The target is a bacterial cytidyltransferase-like domain-containing protein.

Target sequence: MSVVFVGRFQPLHNGHVSVIQQYTDLVIAIGSSQYSRSADNPLNFAERLWCLQQVTTAPIVAVPDIHDDAHWVEHLLNIVYTVTPTVDGVISGNAHVQRLCQAAGVTVIPIVPTLPIDATALRQLIRQHNPIWKQYVPTVIHQSIEPIIAQTPA

Starting nanobody, numbered sequentially along the chain: QVQLVESGGGSVQAGGSLRLSCAASGYTSKYFVIAWFRQAPGKGDERVAVIRISNGATNYADSVKGRFTISQDNAKNTVYLQMNSLKPEDTALYYCASREGLTFKDEYLNWGQGTQVTVSS

The predicted pose of the binder on its target:
Amino acid sequence: MSVVFVGRFQPLHNGHVSVIQQYTDLVIAIGSSQYSRSADNPLNFAERLWCLQQVTTAPIVAVPDIHDDAHWVEHLLNIVYTVTPTVDGVISGNAHVQRLCQAAGVTVIPIVPTLPIDATALRQLIRQHNPIWKQYVPTVIHQSIEPIIAQTPA
Amino acid sequence: QVQLVESGGGSVQAGGSLRLSCAASGYTSKYFVIAWFRQAPGKGDERVAVIRISNGATNYADSVKGRFTISQDNAKNTVYLQMNSLKPEDTALYYCASREGLTFKDEYLNWGQGTQVTVSS
């Protein structure tokens, strides 16, 4: 079963790692890949890529926003098809992505949450210098993400 | 109309090799994909190899990785399945199928008749 996991990974967290570990034939698509140093997108594409590479050998592709819902699934799949010939499902926790896939006739695989907090809450904890965020993020990336996220305005 | 014609099946001793061919005509889509499937006695269909014609991207079932190679010859409109280090469990009816759509909801719409591969101990 060939799947694509779509997310922003801002930051990568243990919930994402749990999803990645469930599949042997996975492509990771980093959405909103063109944005950085903003409240919702503090890390640039290269920083997110590096974090993922610490936890997986899966192929990773950049999916920049095109602000065109009608063509977004085509945009995604054309990028994904550069690294794999077919995809049997899309994994996303984002309701907008899920809706676009469903409208295009693309199978959506839901994410069962495994953490009590999400990436938005993690970014807030990091900005508050609250170390509880460390429990939910792979140790290997802590020092790479903390200063970047702490310095971006909310 | 897409037409698919397989050839190259036969009998071989374990450890041997065979090359299957799938001659494909009539396709127009840039999303054209050819896959090799097999059906062993008492088992469902298994997609063993797949190729995207536009860029040559490939994928394999875990059961055949490292032993089977899918390839294409665009001048001949033919896709090959090179099968090396064959095992008795590779005994099956092998057939190619194609799909033309962007999304994977577009089912494999065209199927060849199949070619038998028998691997003896």

All structures and binding effects described here are computed predictions, not experimental measurements.

## Design 1: T103V

Modelling T103V against the target places it level with the running best, the starting nanobody. In the binder's CDR3, threonine and valine both rest against target V106. They are similar in shape, so the threonine hydroxyl seems to matter little in this setting. T103 stays.

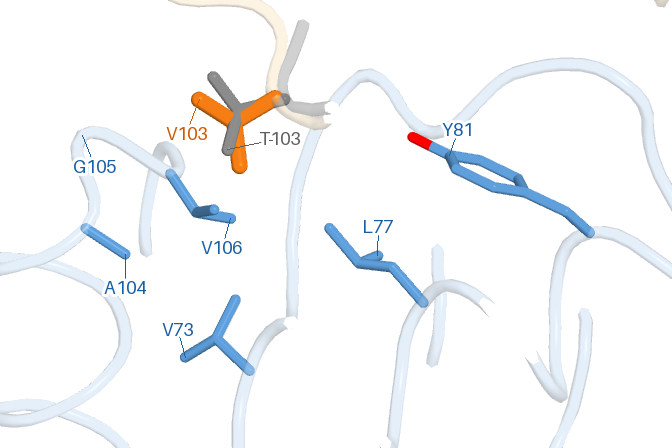
T103V near target L77, Y81 and V106, with the old side chain gray, the new one orange and target residues blue. Throughout, dashed lines are the polar contacts of just the one model drawn; the discussion ignores those that don't recur across predictions.

## Design 2: Y31S

Variant Y31S is predicted to lower affinity. Binder Y31, in CDR1, hydrogen-bonds to target E74, whereas serine makes no lasting contact, probably because its hydroxyl cannot reach as far. Binder L102 also trades packing against target L77 for target Y81. Y31 is retained.

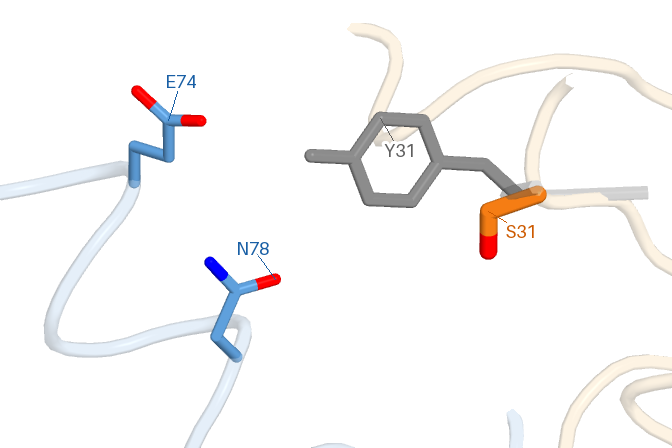
Y31S beside target E74 and N78.

## Design 3: A57V

Carrying A57V, the nanobody is predicted to bind far more strongly than the running best. Alanine at this CDR2 position touches only target P85, while valine spans target V83, T84 and P85, plausibly burying more nonpolar surface. Elsewhere, binder R47 gains a hydrogen bond to target S2, and binder R99 a salt bridge to target D88. A57V is carried forward.

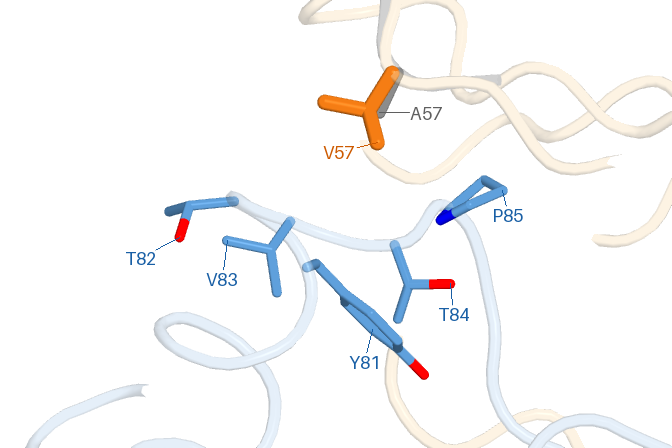
A57V beside target V83, T84 and P85.

## Design 4: T103V

With T103V added to A57V, the binder is expected to hold the target about as tightly as the running best. Valine again keeps threonine's contact with target V106 and adds none, while binder R47 loses its hydrogen bond to target S2. The substitution is not kept.

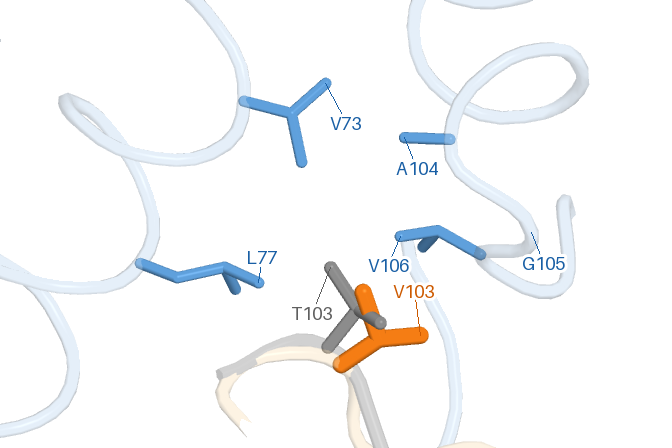
T103V near target L77, A104 and V106.

## Design 5: R52H

The prediction for R52H falls far below the running best. Binder R52, in CDR2, lies against target Y81 and P85 and hydrogen-bonds to the backbone of that proline. With histidine, the complex cannot be modelled reliably. The shorter ring probably cannot supply both arginine's packing and its far-reaching hydrogen-bond donors, and R52 stays.

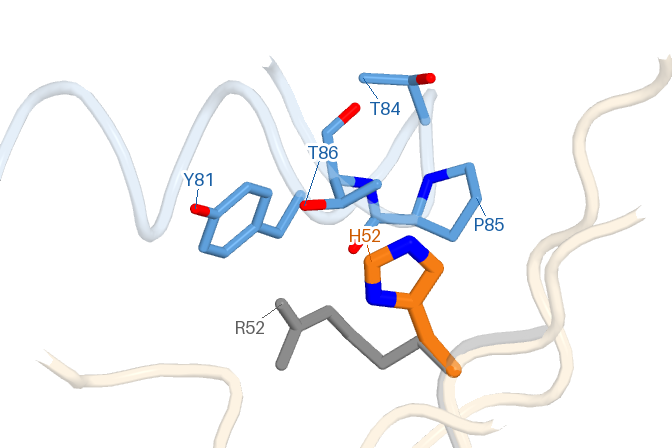
R52H laid onto the earlier design's pose, near target Y81 and P85.

## Design 6: K105R

Variant K105R is predicted to preserve affinity. Binder K105, in CDR3, sits against target G105. Arginine keeps this contact and adds a hydrogen bond to the backbone of target A104, which may merely replace a bond to water. The running best is unchanged.

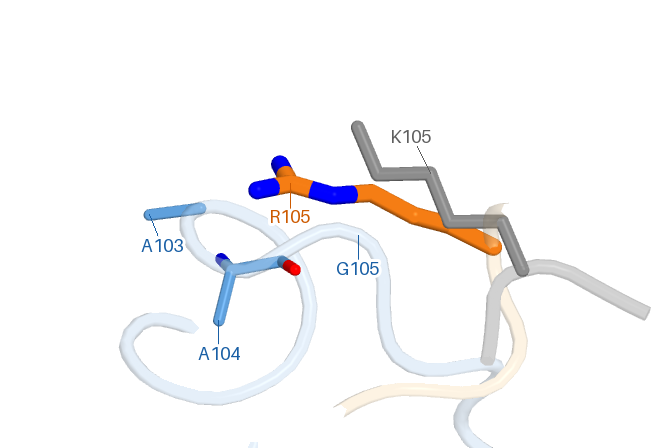
K105R beside target A103, A104 and G105.

## Design 7: K105N

Carrying K105N, the binder is about equal to the running best in predicted strength. Where lysine touches only target G105, asparagine also meets target V106 and T107, hydrogen-bonding to the target backbone at G105 and T107 and to the T107 side chain. The cost of stripping water from these polar groups may cancel the gain. K105 stays.

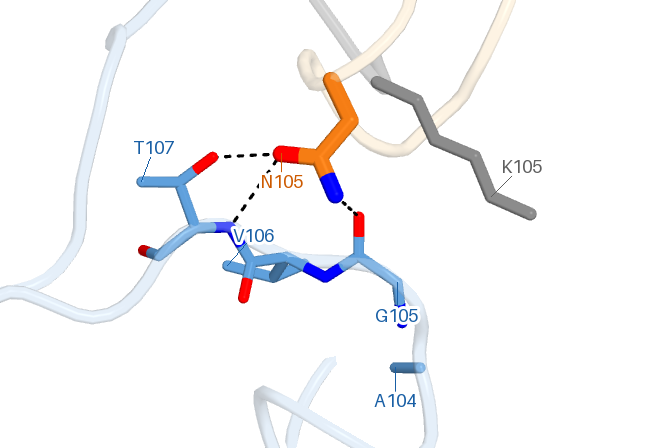
K105N beside target G105, V106 and T107.

## Design 8: R99D/Y108D

The binder with R99D/Y108D is expected to bind more tightly than the running best. In CDR3, binder R99 hydrogen-bonds to target T86 and forms a salt bridge with target D88, while binder Y108 only grazes target T86. Neither aspartate holds a steady contact.

Other contacts shift: binder N59 gains a hydrogen bond to target S2 as binder R47 loses one, binder F104 settles against target T86, and binder T103 loses its packing with target V106. These changes do not clearly explain the improvement, and neither substitution can be credited alone. Both join A57V in the running best.

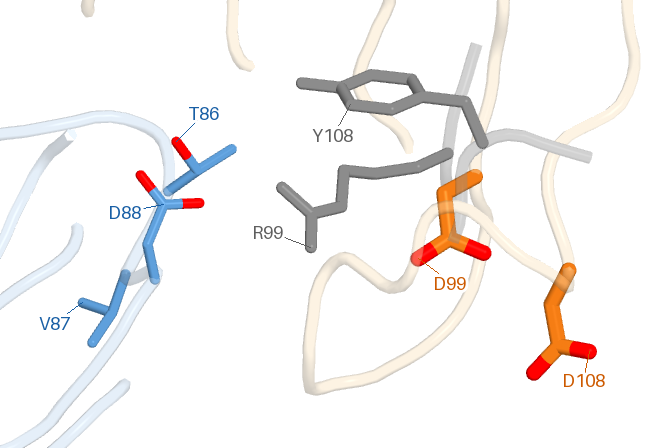
R99D/Y108D near target T86, V87 and D88.

## Design 9: V57A

Modelling places the reversion V57A below the running best. Alanine keeps the contact with target P85 but gives up target V83 and T84. Binder N59 loses its hydrogen bond to target S2, although binder Y31 gains one to target N78. The result supports the idea that valine's broader packing matters, and V57 stays.

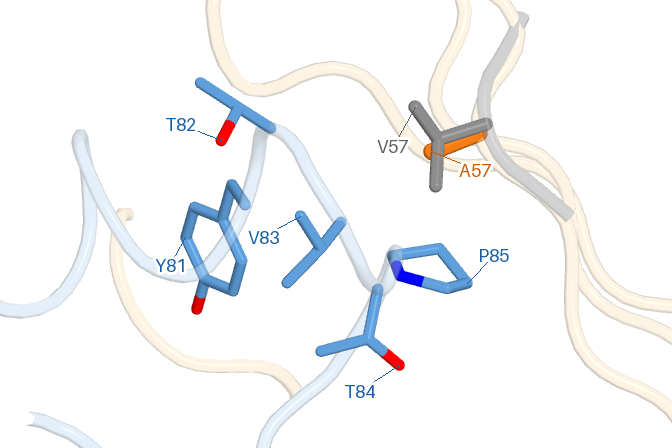
V57A beside target V83, T84 and P85.

## Design 10: N59F

Variant N59F is computed to lower affinity. Binder N59, in CDR2, hydrogen-bonds to target S2 and D25 and touches target P85. Phenylalanine lies against target D25 and P85 but can form neither bond, suggesting that this polar patch needs a polar partner. N59 is retained.

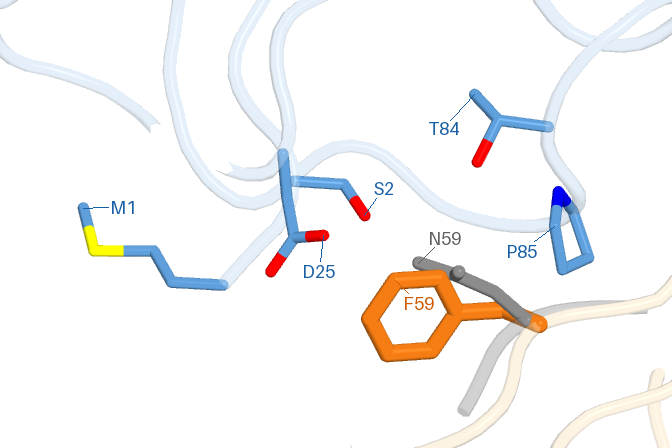
N59F near target S2, D25 and P85.

## Design 11: Y31A/V57Y

Carrying Y31A/V57Y, the nanobody is predicted to be a far weaker binder than the running best, and no dependable binding arrangement emerges. Alanine cannot make binder Y31's hydrogen bond to target E74, and tyrosine may be too bulky where binder V57 meets target V83, T84 and P85. Their separate effects are unknown, and neither is kept.

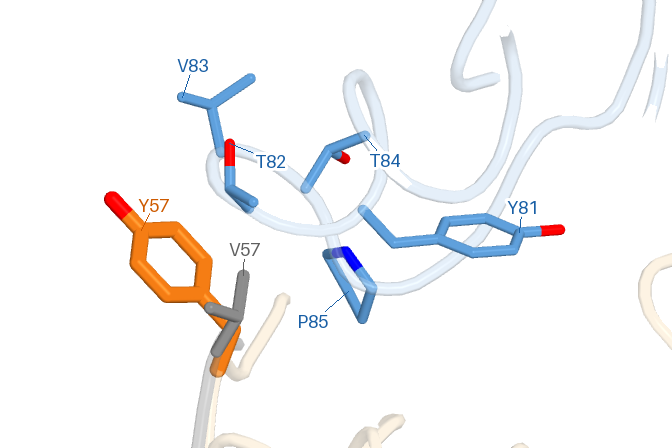
V57Y beside the target stretch from Y81 to P85.

## Design 12: V50K

The binder with V50K is expected to bind far less tightly than the running best. Binder V50, in CDR2, rests on target P85, whereas the lysine variant cannot be placed on the target with confidence. A long, charged side chain probably fits poorly against the nonpolar proline ring. V50 stays.

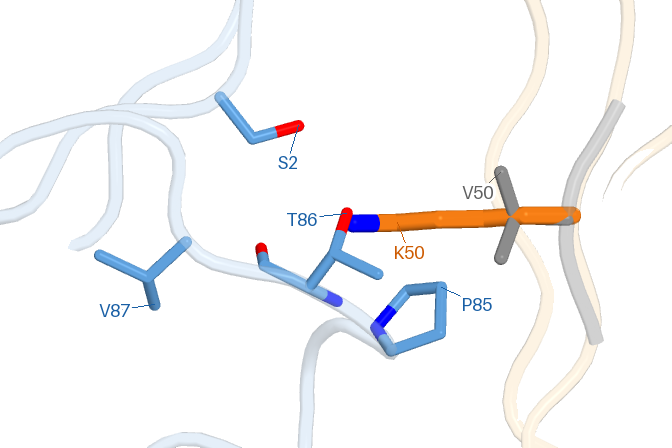
V50K laid onto the earlier design's pose, near target S2, P85 and T86.

## Design 13: V50L/T58V

The prediction for V50L/T58V lies far below the running best. Leucine keeps valine's contact with target P85 and adds target T86, while binder position 58, also in CDR2, only brushes target P85 before and after. Binder Y31 gains packing with target E74, but binder V57, N59 and L102 lose contacts with target V83, S2 and E74, respectively. The larger leucine may nudge the binder out of position, though this pair alone cannot show that. Both substitutions are dropped.

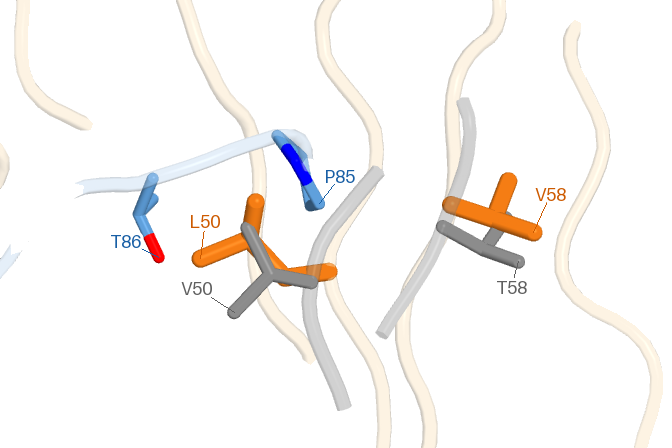
V50L/T58V beside target P85 and T86.

## Design 14: V50T

Variant V50T is predicted to lower affinity sharply, and it yields no trustworthy model of the complex. Threonine has nearly valine's shape, but would bring a hydroxyl to the nonpolar contact with target P85. Polarity therefore seems poorly tolerated here even without extra bulk. V50 is retained.

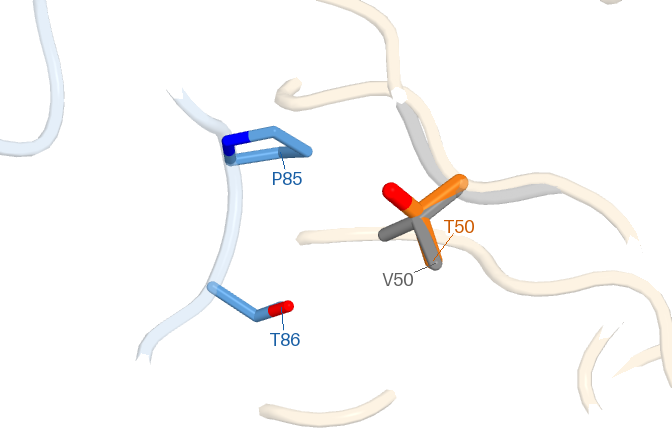
V50T laid onto the earlier design's pose, near target P85 and T86.

## Design 15: T58V

Carrying T58V alone, the binder is predicted to be little different from the running best. Either side chain only skims target P85, and T58 stays. This points to V50L as the likely source of the large loss in design 13.

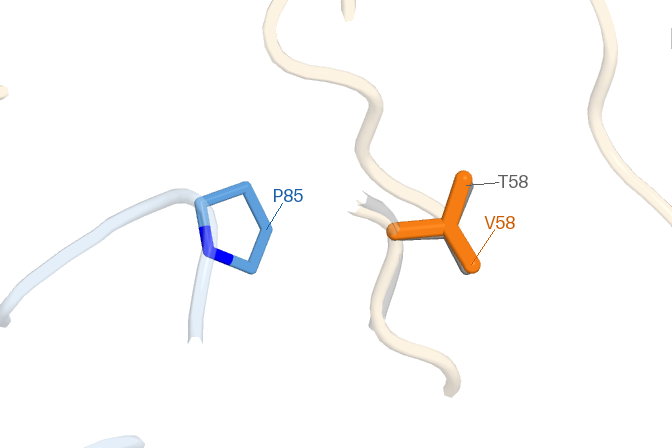
T58V near target P85.

## Design 16: T103V

With T103V added to A57V/R99D/Y108D, the binder is expected to bind more tightly than the running best. Binder T103 now only grazes target L77, Y81, A104 and V106, and valine restores the packing against target V106 lost in design 8. In designs 1 and 4 threonine already makes that contact, which may be why valine offers nothing there. T103V is carried forward.

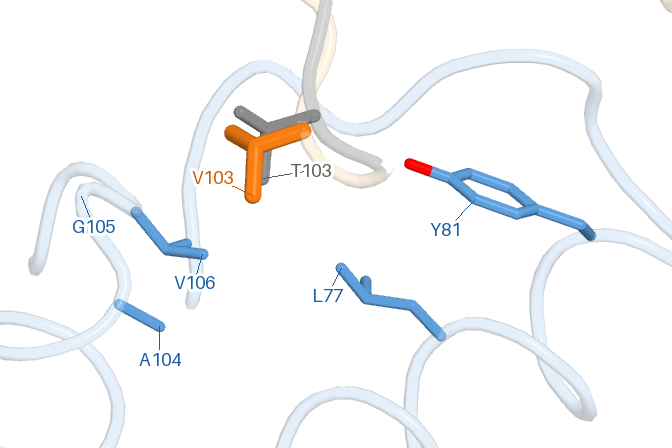
T103V among target L77, Y81, A104 and V106.

## What the target wants

The best design overall is A57V/R99D/T103V/Y108D, predicted to bind far better than the starting nanobody.

Final sequence: QVQLVESGGGSVQAGGSLRLSCAASGYTSKYFVIAWFRQAPGKGDERVAVIRISNGVTNYADSVKGRFTISQDNAKNTVYLQMNSLKPEDTALYYCASDEGLVFKDEDLNWGQGTQVTVSS

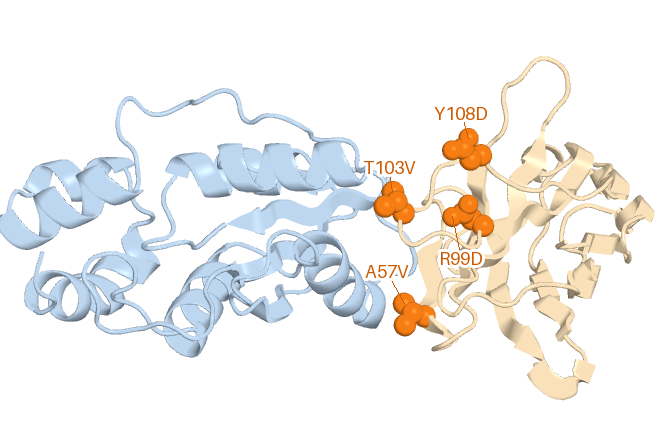
The final complex, with the target pale blue, the binder pale orange and the side chains of A57V/R99D/T103V/Y108D as orange spheres.

The predictions favor a binder whose CDR2 fits closely around target P85. That means valine at binder position 50, valine rather than alanine at 57, and arginine at 52 to combine packing with a backbone hydrogen bond. Around this core they favor polar groups with the reach to meet their partners: binder N59 for target S2 and D25, and binder Y31 for target E74 and N78.

In the binder's CDR3, they favor D99 and D108 as a pair, for reasons the contacts leave unclear, and with that pair a nonpolar valine at 103 against target V106. Binder positions 58 and 105 tolerate the substitutions tried, without benefit. Binder R47, N55, L102 and F104 also contact the target, but their preferences are untested.

The changes to avoid in the binder, according to the predictions, are charge, polarity or extra bulk at 50, histidine at 52, a short side chain at 31, phenylalanine at 59, and the combination Y31A/V57Y.